User: The target is a transcription regulator containing HTH domain-like protein.

Target sequence: MLTTEYRKVADSFSHFSQAAHRFIHIRNKRDYQKTLDLIEELMTEAEDSRLDPLNDLIKILAGAVEEYESKQDKMVQFHKEAEGIDPGVSALRLLMEQHALGASGLREEIGSKSLVSMILSGQRSLTKEHIAKLSGRFGVSPAVFFGADLTNRCR

Starting minibinder: MSEEEEEEEEEEVKEKVLKQIEEKLKNSSYSPEEIYFQALILGQMNGLDEDEVFDVVEWVLKRREDEES

Co-folded model of the target and the binder:
Amino acid sequence: MLTTEYRKVADSFSHFSQAAHRFIHIRNKRDYQKTLDLIEELMTEAEDSRLDPLNDLIKILAGAVEEYESKQDKMVQFHKEAEGIDPGVSALRLLMEQHALGASGLREEIGSKSLVSMILSGQRSLTKEHIAKLSGRFGVSPAVFFGADLTNRCR
Amino acid sequence: MSEEEEEEEEEEVKEKVLKQIEEKLKNSSYSPEEIYFQALILGQMNGLDEDEVFDVVEWVLKRREDEES
């Protein structure tokens, strides 16, 4: 049970969070840039008053920015650990699961059930023709089968 | 359709994808790396940034480790 004083703090934080959630919980590069922009504006305004509580807001936002920036190193490490994963096989497996397809459901795009099984096990590779047909059927970029976006994001 | 309504629909789609990633990670026997790789593909298909996907995956994996210890 919250005391009256603690309840006031919690209520104030709820109102702050409604306005500031995306600035303090940075999800992506768009949120990141918006938070950097806000920090810059606050630093300009806060310099006019040494007692301005905007300095505390700047510290909170700077902490959120630092957390987001440190995540980049963690992502690079995770990509290195995923280095042995075949992106074509992973994409095929995902599409089959999303559409509740077994190996027989890809006859037009790949062929026999045994060929699909060999691809999923890594004994055979997807060809350019397989990828073109899969891309067309499922409405995905061919790039998902090559992992291009994932490898191009190394620091 | 207004910009506000379009933004809300995009957020609903993104939230649904993020929940799918969470469920895969919780219930899968695949390695965390394979699930993360599949999650990145799902995100790309649905307009999610790698950062959004990674944040969710890392959060769930940390909770799995805490529960297993």

Every structure and binding outcome here is computed, not measured.

Does the binder mutant Glu58→Lys retain less affinity than the starting design?

Expert: Yes, it is predicted to retain less. Glu58, in the binder's third helix, forms a salt bridge with target Lys74, whereas the new lysine has no well-defined position. Turning an attraction into a likely repulsion may explain the loss. The starting design stays.

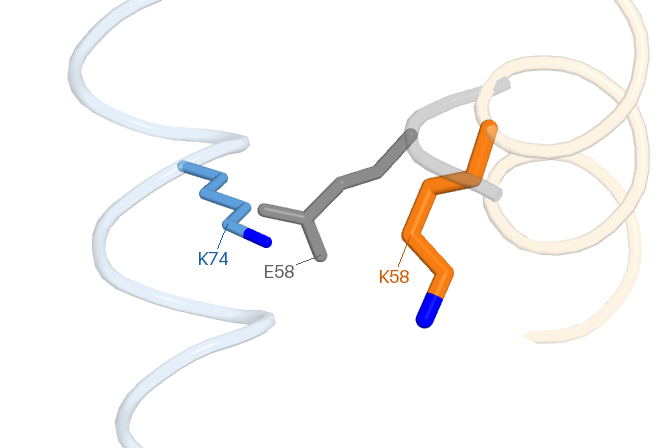
Glu58→Lys near target Lys74, with the old side chain gray, the new one orange and target residues blue. Only one of the repeated predictions is pictured each time, with dashes for its possible hydrogen bonds; the text goes by what most predictions agree on, which may be fewer bonds.

User: Is Phe37→Gln worth synthesizing for tighter binding?

Expert: Likely so, as predicted binding improves. In the binder's second helix, Phe37 lies against target Ile85, Pro87 and Ser90. Glutamine keeps only the Pro87 contact, while binder Glu33 gains one with target Ile85 and other contacts shift. The ring may be too bulky for the helix to settle well here. This mutant becomes the best design so far.

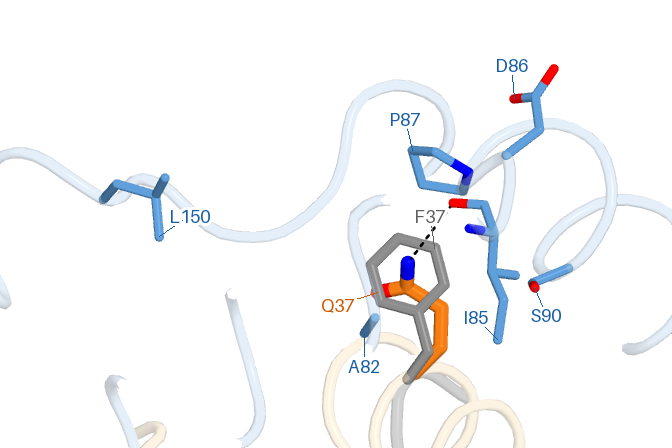
Phe37→Gln beside target Ile85, Pro87 and Ser90.

User: Is adding Asp51→Met favourable for binding?

Expert: Yes, it is computed to be favourable. Asp51, in the binder's third helix, hydrogen-bonds to target Tyr68, Gln72 and the Lys29 backbone, among other contacts. Methionine instead nestles against target Tyr68, Lys71, Gln72 and Met75. That ring and those long side chains offer nonpolar surface, which probably suits methionine better than a charge that must shed water. Elsewhere, binder Tyr36 and Gln37 gain hydrogen bonds to target His79 and the Ala82 backbone, respectively. Met51 is carried forward with Gln37.

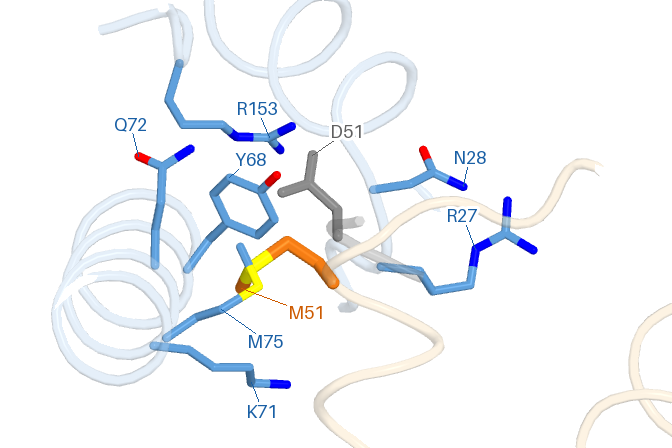
Asp51→Met among target Tyr68, Lys71, Gln72 and Met75.

User: Does Leu40→Phe weaken the interaction?

Expert: No, the modelled interaction is essentially unaffected. Leu40, in the binder's second helix, only grazes target His79 and Ala148, while phenylalanine rests against target Met75. The larger side chain apparently fits without bringing a net benefit, so Leu40 stays.

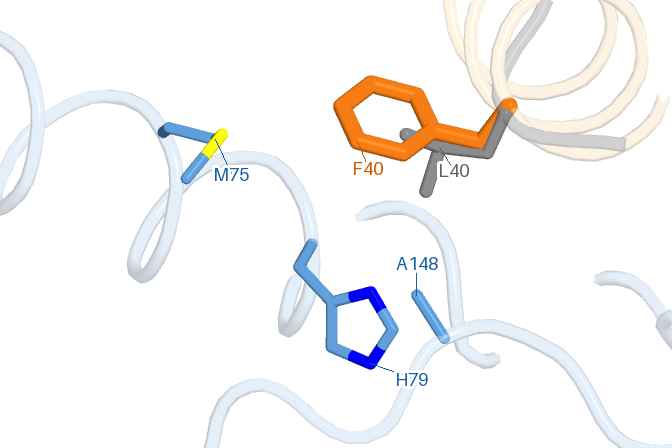
Leu40→Phe with target Met75, His79 and Ala148.

User: Ser28→Pro: keep or toss?

Expert: Toss; predicted binding worsens. Neither residue at this binder loop position holds a lasting contact with the target, though binder Lys24 loses touch with target Leu94. Proline restricts the backbone and might strain the loop, but the contacts leave the cause open.

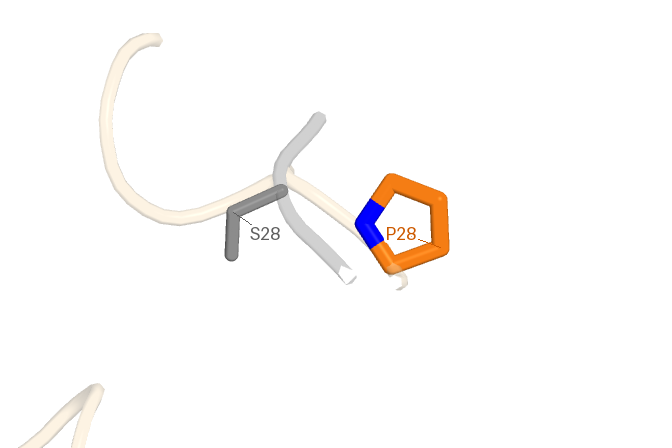
Ser28→Pro, with the old binder overlaid on the new pose and no target residue near enough to draw.

User: Does the Ser29→Lys mutant retain less affinity than the best design so far?

Expert: No, its expected affinity is about the same. Neither serine nor lysine steadily engages the target from this binder loop, so the added charge presumably has little to act on. Ser29 remains.

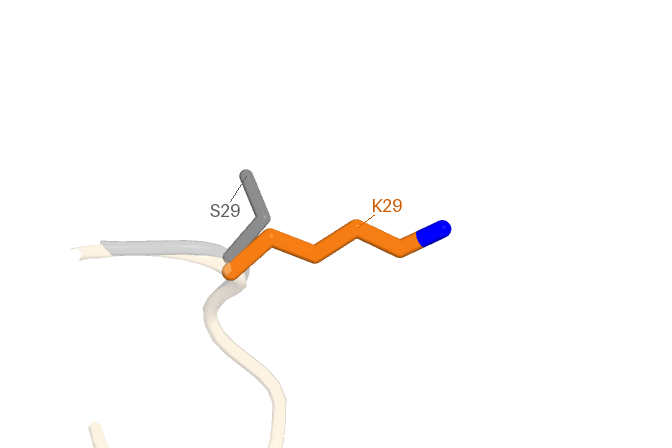
Ser29→Lys, with no target residue close enough to show.

User: Is a mutant combining Leu40→Phe, Asp49→Glu and Val57→Leu worth making for tighter binding?

Expert: No, it is predicted to bind worse. Binder Phe40 again trades leucine's glancing contacts for target Met75. In a binder loop, Glu49 does what aspartate does, touching target Asn28 and hydrogen-bonding to the backbone of target Lys29. Position 57, in the binder's third helix, has no stable partner before or after. Binder Glu34 loses contact with target Ile85, but that does not clearly explain the decline. Since Phe40 alone is neutral, the cost may lie in the other replacements or the combination. None is adopted.

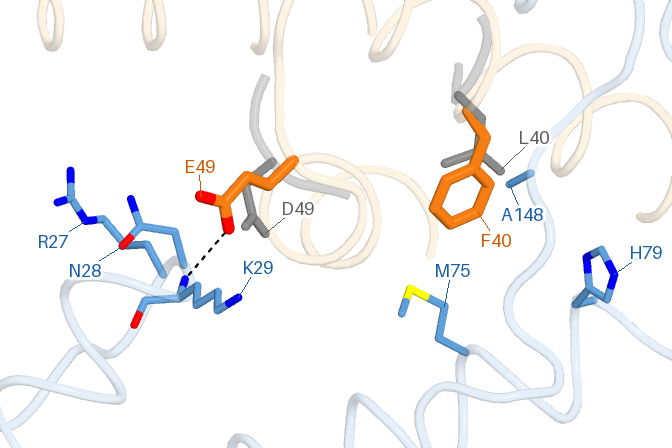
Asp49→Glu and Leu40→Phe with target Asn28, Lys29, Met75 and His79.

User: Would Ser31→Glu be a favourable change?

Expert: It is predicted to be neutral. Ser31, in a binder loop, just brushes target Ile85, and glutamate makes no persistent contact. Binder Glu34 also parts from target Ile85, here without evident cost. The position seems peripheral, and serine stays.

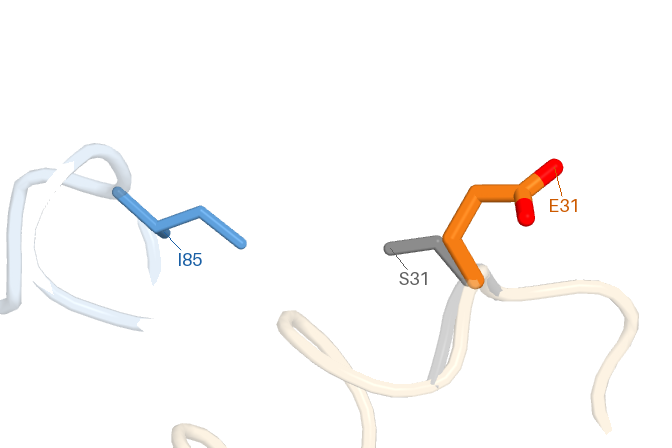
Ser31→Glu near target Ile85.

User: Does Gln37→Leu weaken the binder's hold on the target?

Expert: No, computed binding is about the same. In the best design so far, binder Gln37 touches target Ile85 and hydrogen-bonds to the backbone of target Ala82. Leucine touches both without that bond. This suggests that the earlier gain comes from removing the bulky phenylalanine ring more than from adding polarity. Gln37 is retained.

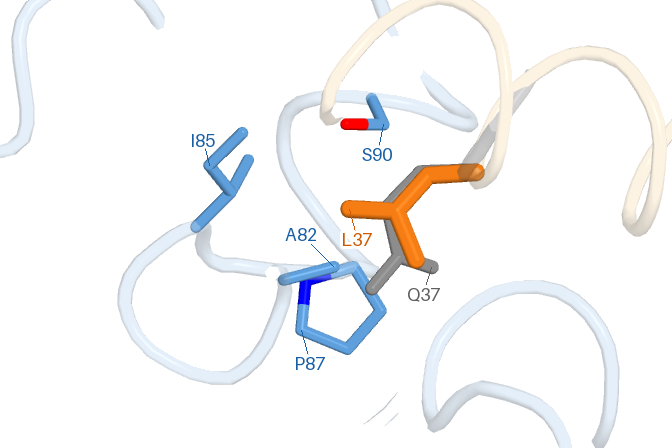
Gln37→Leu beside target Ala82 and Ile85.

User: Glu52→Tyr: keep or toss, binding-wise?

Expert: Toss; modelled binding worsens. Glu52, in the binder's third helix, lies against target Arg27 and Asn28 and hydrogen-bonds to the latter. Tyrosine keeps only the Arg27 contact, and nearby binder Asp49 loses its bond to the backbone of target Lys29. A large neutral ring seems a poor substitute for a carboxylate at this polar target loop, so Glu52 stays.

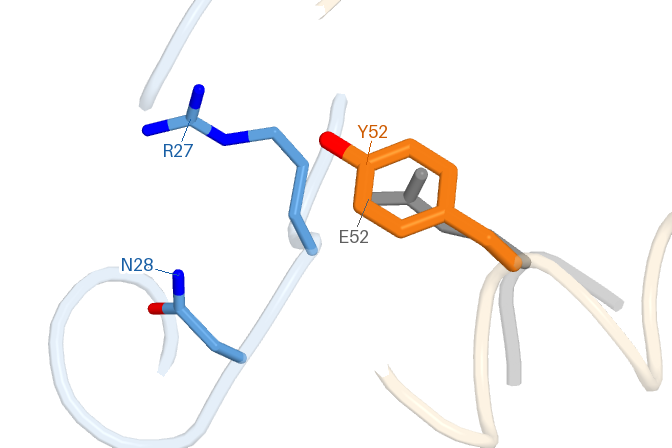
Glu52→Tyr with target Arg27 and Asn28.

User: Does Met51→Gln leave the binder with less affinity?

Expert: Yes, predicted affinity drops. Glutamine still touches target Tyr68 and Met75 and hydrogen-bonds to target Gln72, but lacks methionine's contact with target Lys71. Binder Tyr36 also loses its hydrogen bond to target His79. Both aspartate and glutamine form hydrogen bonds here and both fare worse than methionine, which points to nonpolar packing as what matters. Met51 is kept.

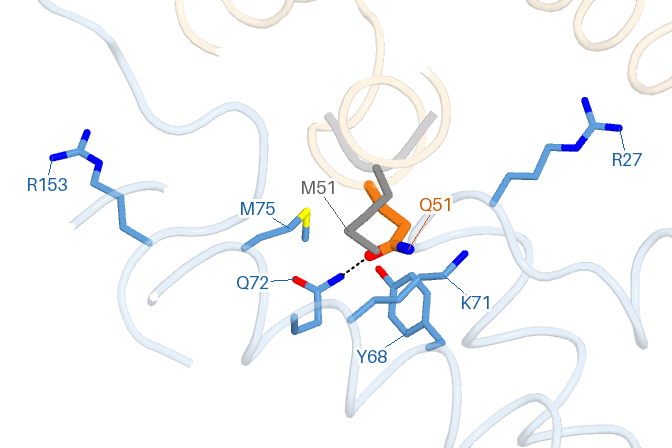
Met51→Gln among target Tyr68, Lys71, Gln72 and Met75.

User: Is Glu33→Arg worth synthesizing if I want a tighter binder?

Expert: No, it is expected to bind worse. Glu33, in the binder's second helix, sits against target Ala82 and Ile85. Arginine keeps both and reaches target Glu81, hydrogen-bonding to its backbone. However, binder Glu34 loses contact with target Ile85, and binder Gln37 its bond to target Ala82. The neutral Leu37 mutant has those losses too, so the contacts do not explain this result well. Glu33 remains.

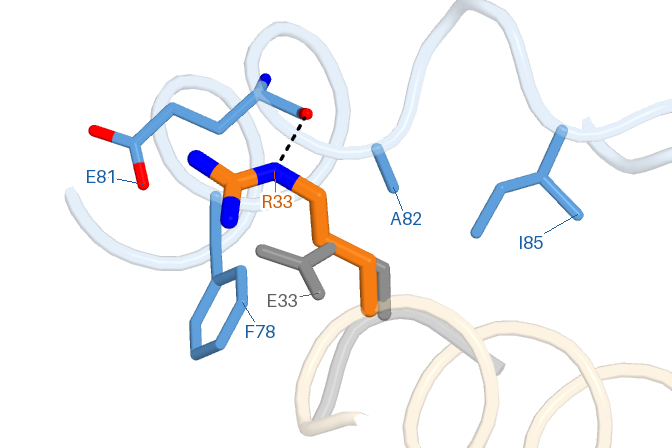
Glu33→Arg near target Glu81, Ala82 and Ile85.

User: Is Ile41→Trp a favourable replacement?

Expert: No, it is predicted to be strongly unfavourable. Ile41, in the binder's second helix, fits against target Ser90, Ala91 and Leu94. Tryptophan leaves Ser90 and extends to target Leu95, Val140 and Val144. Meanwhile, binder Lys24 loses its salt bridge to target Glu97, and binder Glu34 and Gln37 lose their hydrogen bonds to target Ser90 and Ala82. The big ring probably wedges the surrounding interface out of place, even though the patch is hydrophobic. Ile41 stays.

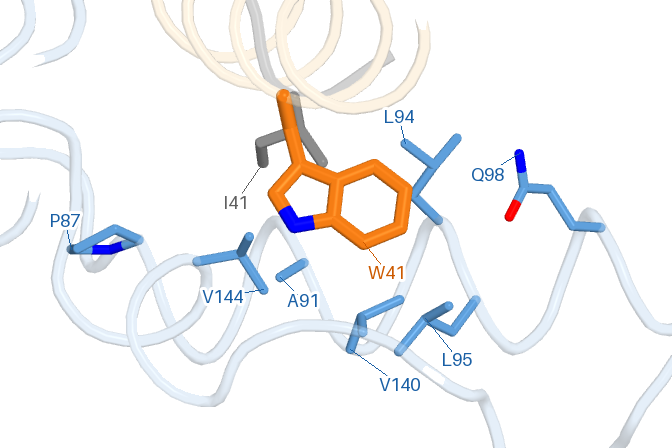
Ile41→Trp against target Ala91, Leu94, Leu95, Val140 and Val144.

User: Does Glu52→Lys weaken the interaction?

Expert: Yes, the computed interaction is weaker. Glutamate's contacts with target Arg27 and Asn28 disappear, and lysine finds no steady partner. Binder Glu11 also loses its salt bridge to that arginine. A positive charge is plausibly unwelcome beside target Arg27, and the replacement is dropped.

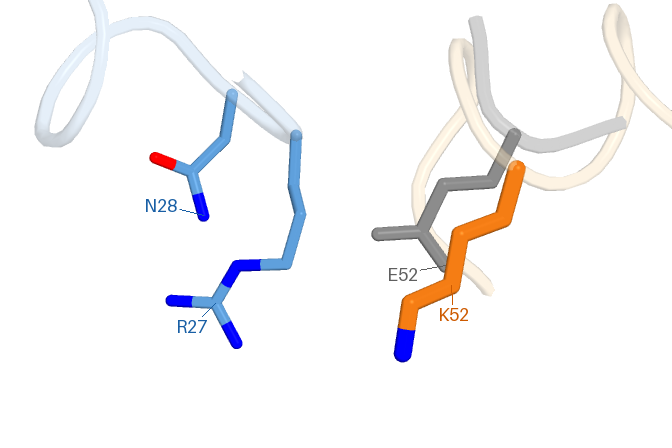
Glu52→Lys near target Arg27 and Asn28.

User: Glu11→Gln: keep or toss?

Expert: Either, as predicted binding is essentially unchanged. Glu11, in the binder's first helix, forms a salt bridge with target Arg27, and glutamine still touches that residue without the charge. A close approach between binder Lys14 and target Arg27, both positive, also goes away, which may offset the loss. The best design so far keeps Glu11.

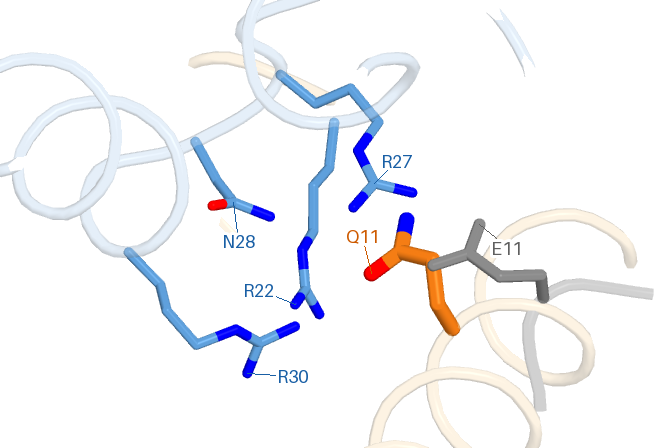
Glu11→Gln with target Arg22 and Arg27.

User: Does the Glu52→Asp mutant retain less affinity?

Expert: Yes, it is predicted to retain far less. Aspartate only skims target Arg27 and lacks glutamate's hydrogen bond to target Asn28. Binder Asp49 takes up a bond to that asparagine but loses its own to the backbone of target Lys29. The charge is the same and the side chain just one carbon shorter, so reach appears crucial. Taken with tyrosine and lysine, this suggests the site needs both glutamate's length and its carboxylate. Glu52 stays.

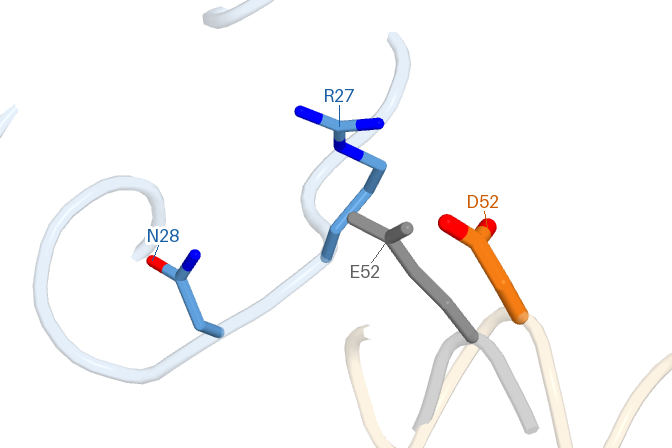
Glu52→Asp beside target Arg27 and Asn28.

User: Is a mutant with Tyr36→Ile, Val57→Leu and Glu58→Leu worth synthesizing for tighter binding?

Expert: Yes, likely worth it, since predicted binding improves. In the binder's second helix, Tyr36 contacts target Phe78, His79 and Ala82, with a hydrogen bond to the histidine, while isoleucine meets target Phe78, Glu81 and Ala82. In the binder's third helix, Leu57 reaches target Phe78 where valine has no stable contact, and Leu58 gives up the salt bridge to target Lys74 for a faint touch on the same ring.

A more hydrophobic setting for target Phe78 may outweigh the lost polar bonds. No single replacement can take the credit, though, and Leu57 also appears in the earlier combination that fares worse. All three are carried forward.

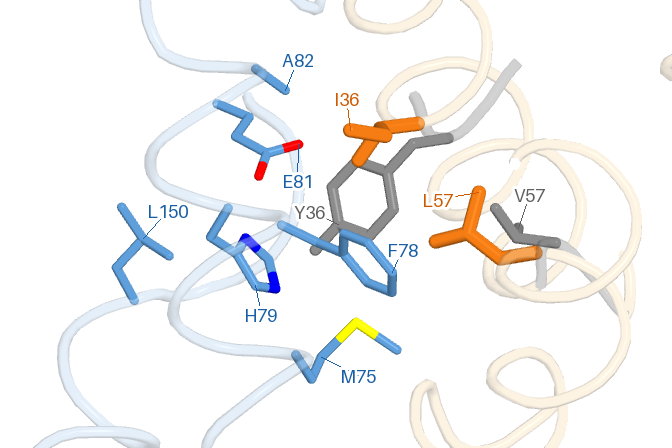
Tyr36→Ile and Val57→Leu around target Phe78, His79, Glu81 and Ala82.

User: Which design is best overall?

Expert: It is the one carrying Tyr36→Ile, Phe37→Gln, Asp51→Met, Val57→Leu and Glu58→Leu. It is predicted to bind far better than the starting design, and its interface is modelled with confidence.

Final sequence: MSEEEEEEEEEEVKEKVLKQIEEKLKNSSYSPEEIIQQALILGQMNGLDEMEVFDVLLWVLKRREDEES

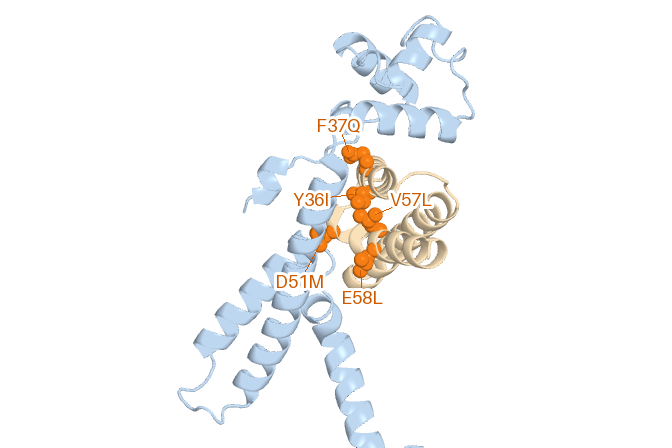
The final complex, with the target pale blue, the binder pale orange and side chains that differ from the start as orange spheres.

User: What does this target want from a binder?

Expert: The predictions favour well-sized nonpolar side chains on two patches. On one, binder Met51 lies against target Tyr68, Lys71, Gln72 and Met75, while binder Ile36, Phe54, Leu57 and Leu61 gather around target Phe78. On the other, binder Ile41, Leu42 and Met45 cover the surface around target Ala91 and Leu94. Beside them, binder position 37 does better with glutamine or leucine than with phenylalanine.

The clearest polar preference is glutamate at binder position 52, reaching target Arg27 and Asn28. The final model also has salt bridges from binder Lys24, Glu34, Glu50 and Asp55 to target Glu97, Arg93, Arg153 and Lys71, respectively, though no replacement tests those binder positions. Binder positions 11, 29, 31 and 40 tolerate the single replacements tried, without gain.

In the binder, the predictions argue against tryptophan at 41, aspartate or glutamine at 51, and tyrosine, lysine or especially aspartate at 52. They also disfavour proline at 28, arginine at 33 and lysine at 58, next to target Lys74.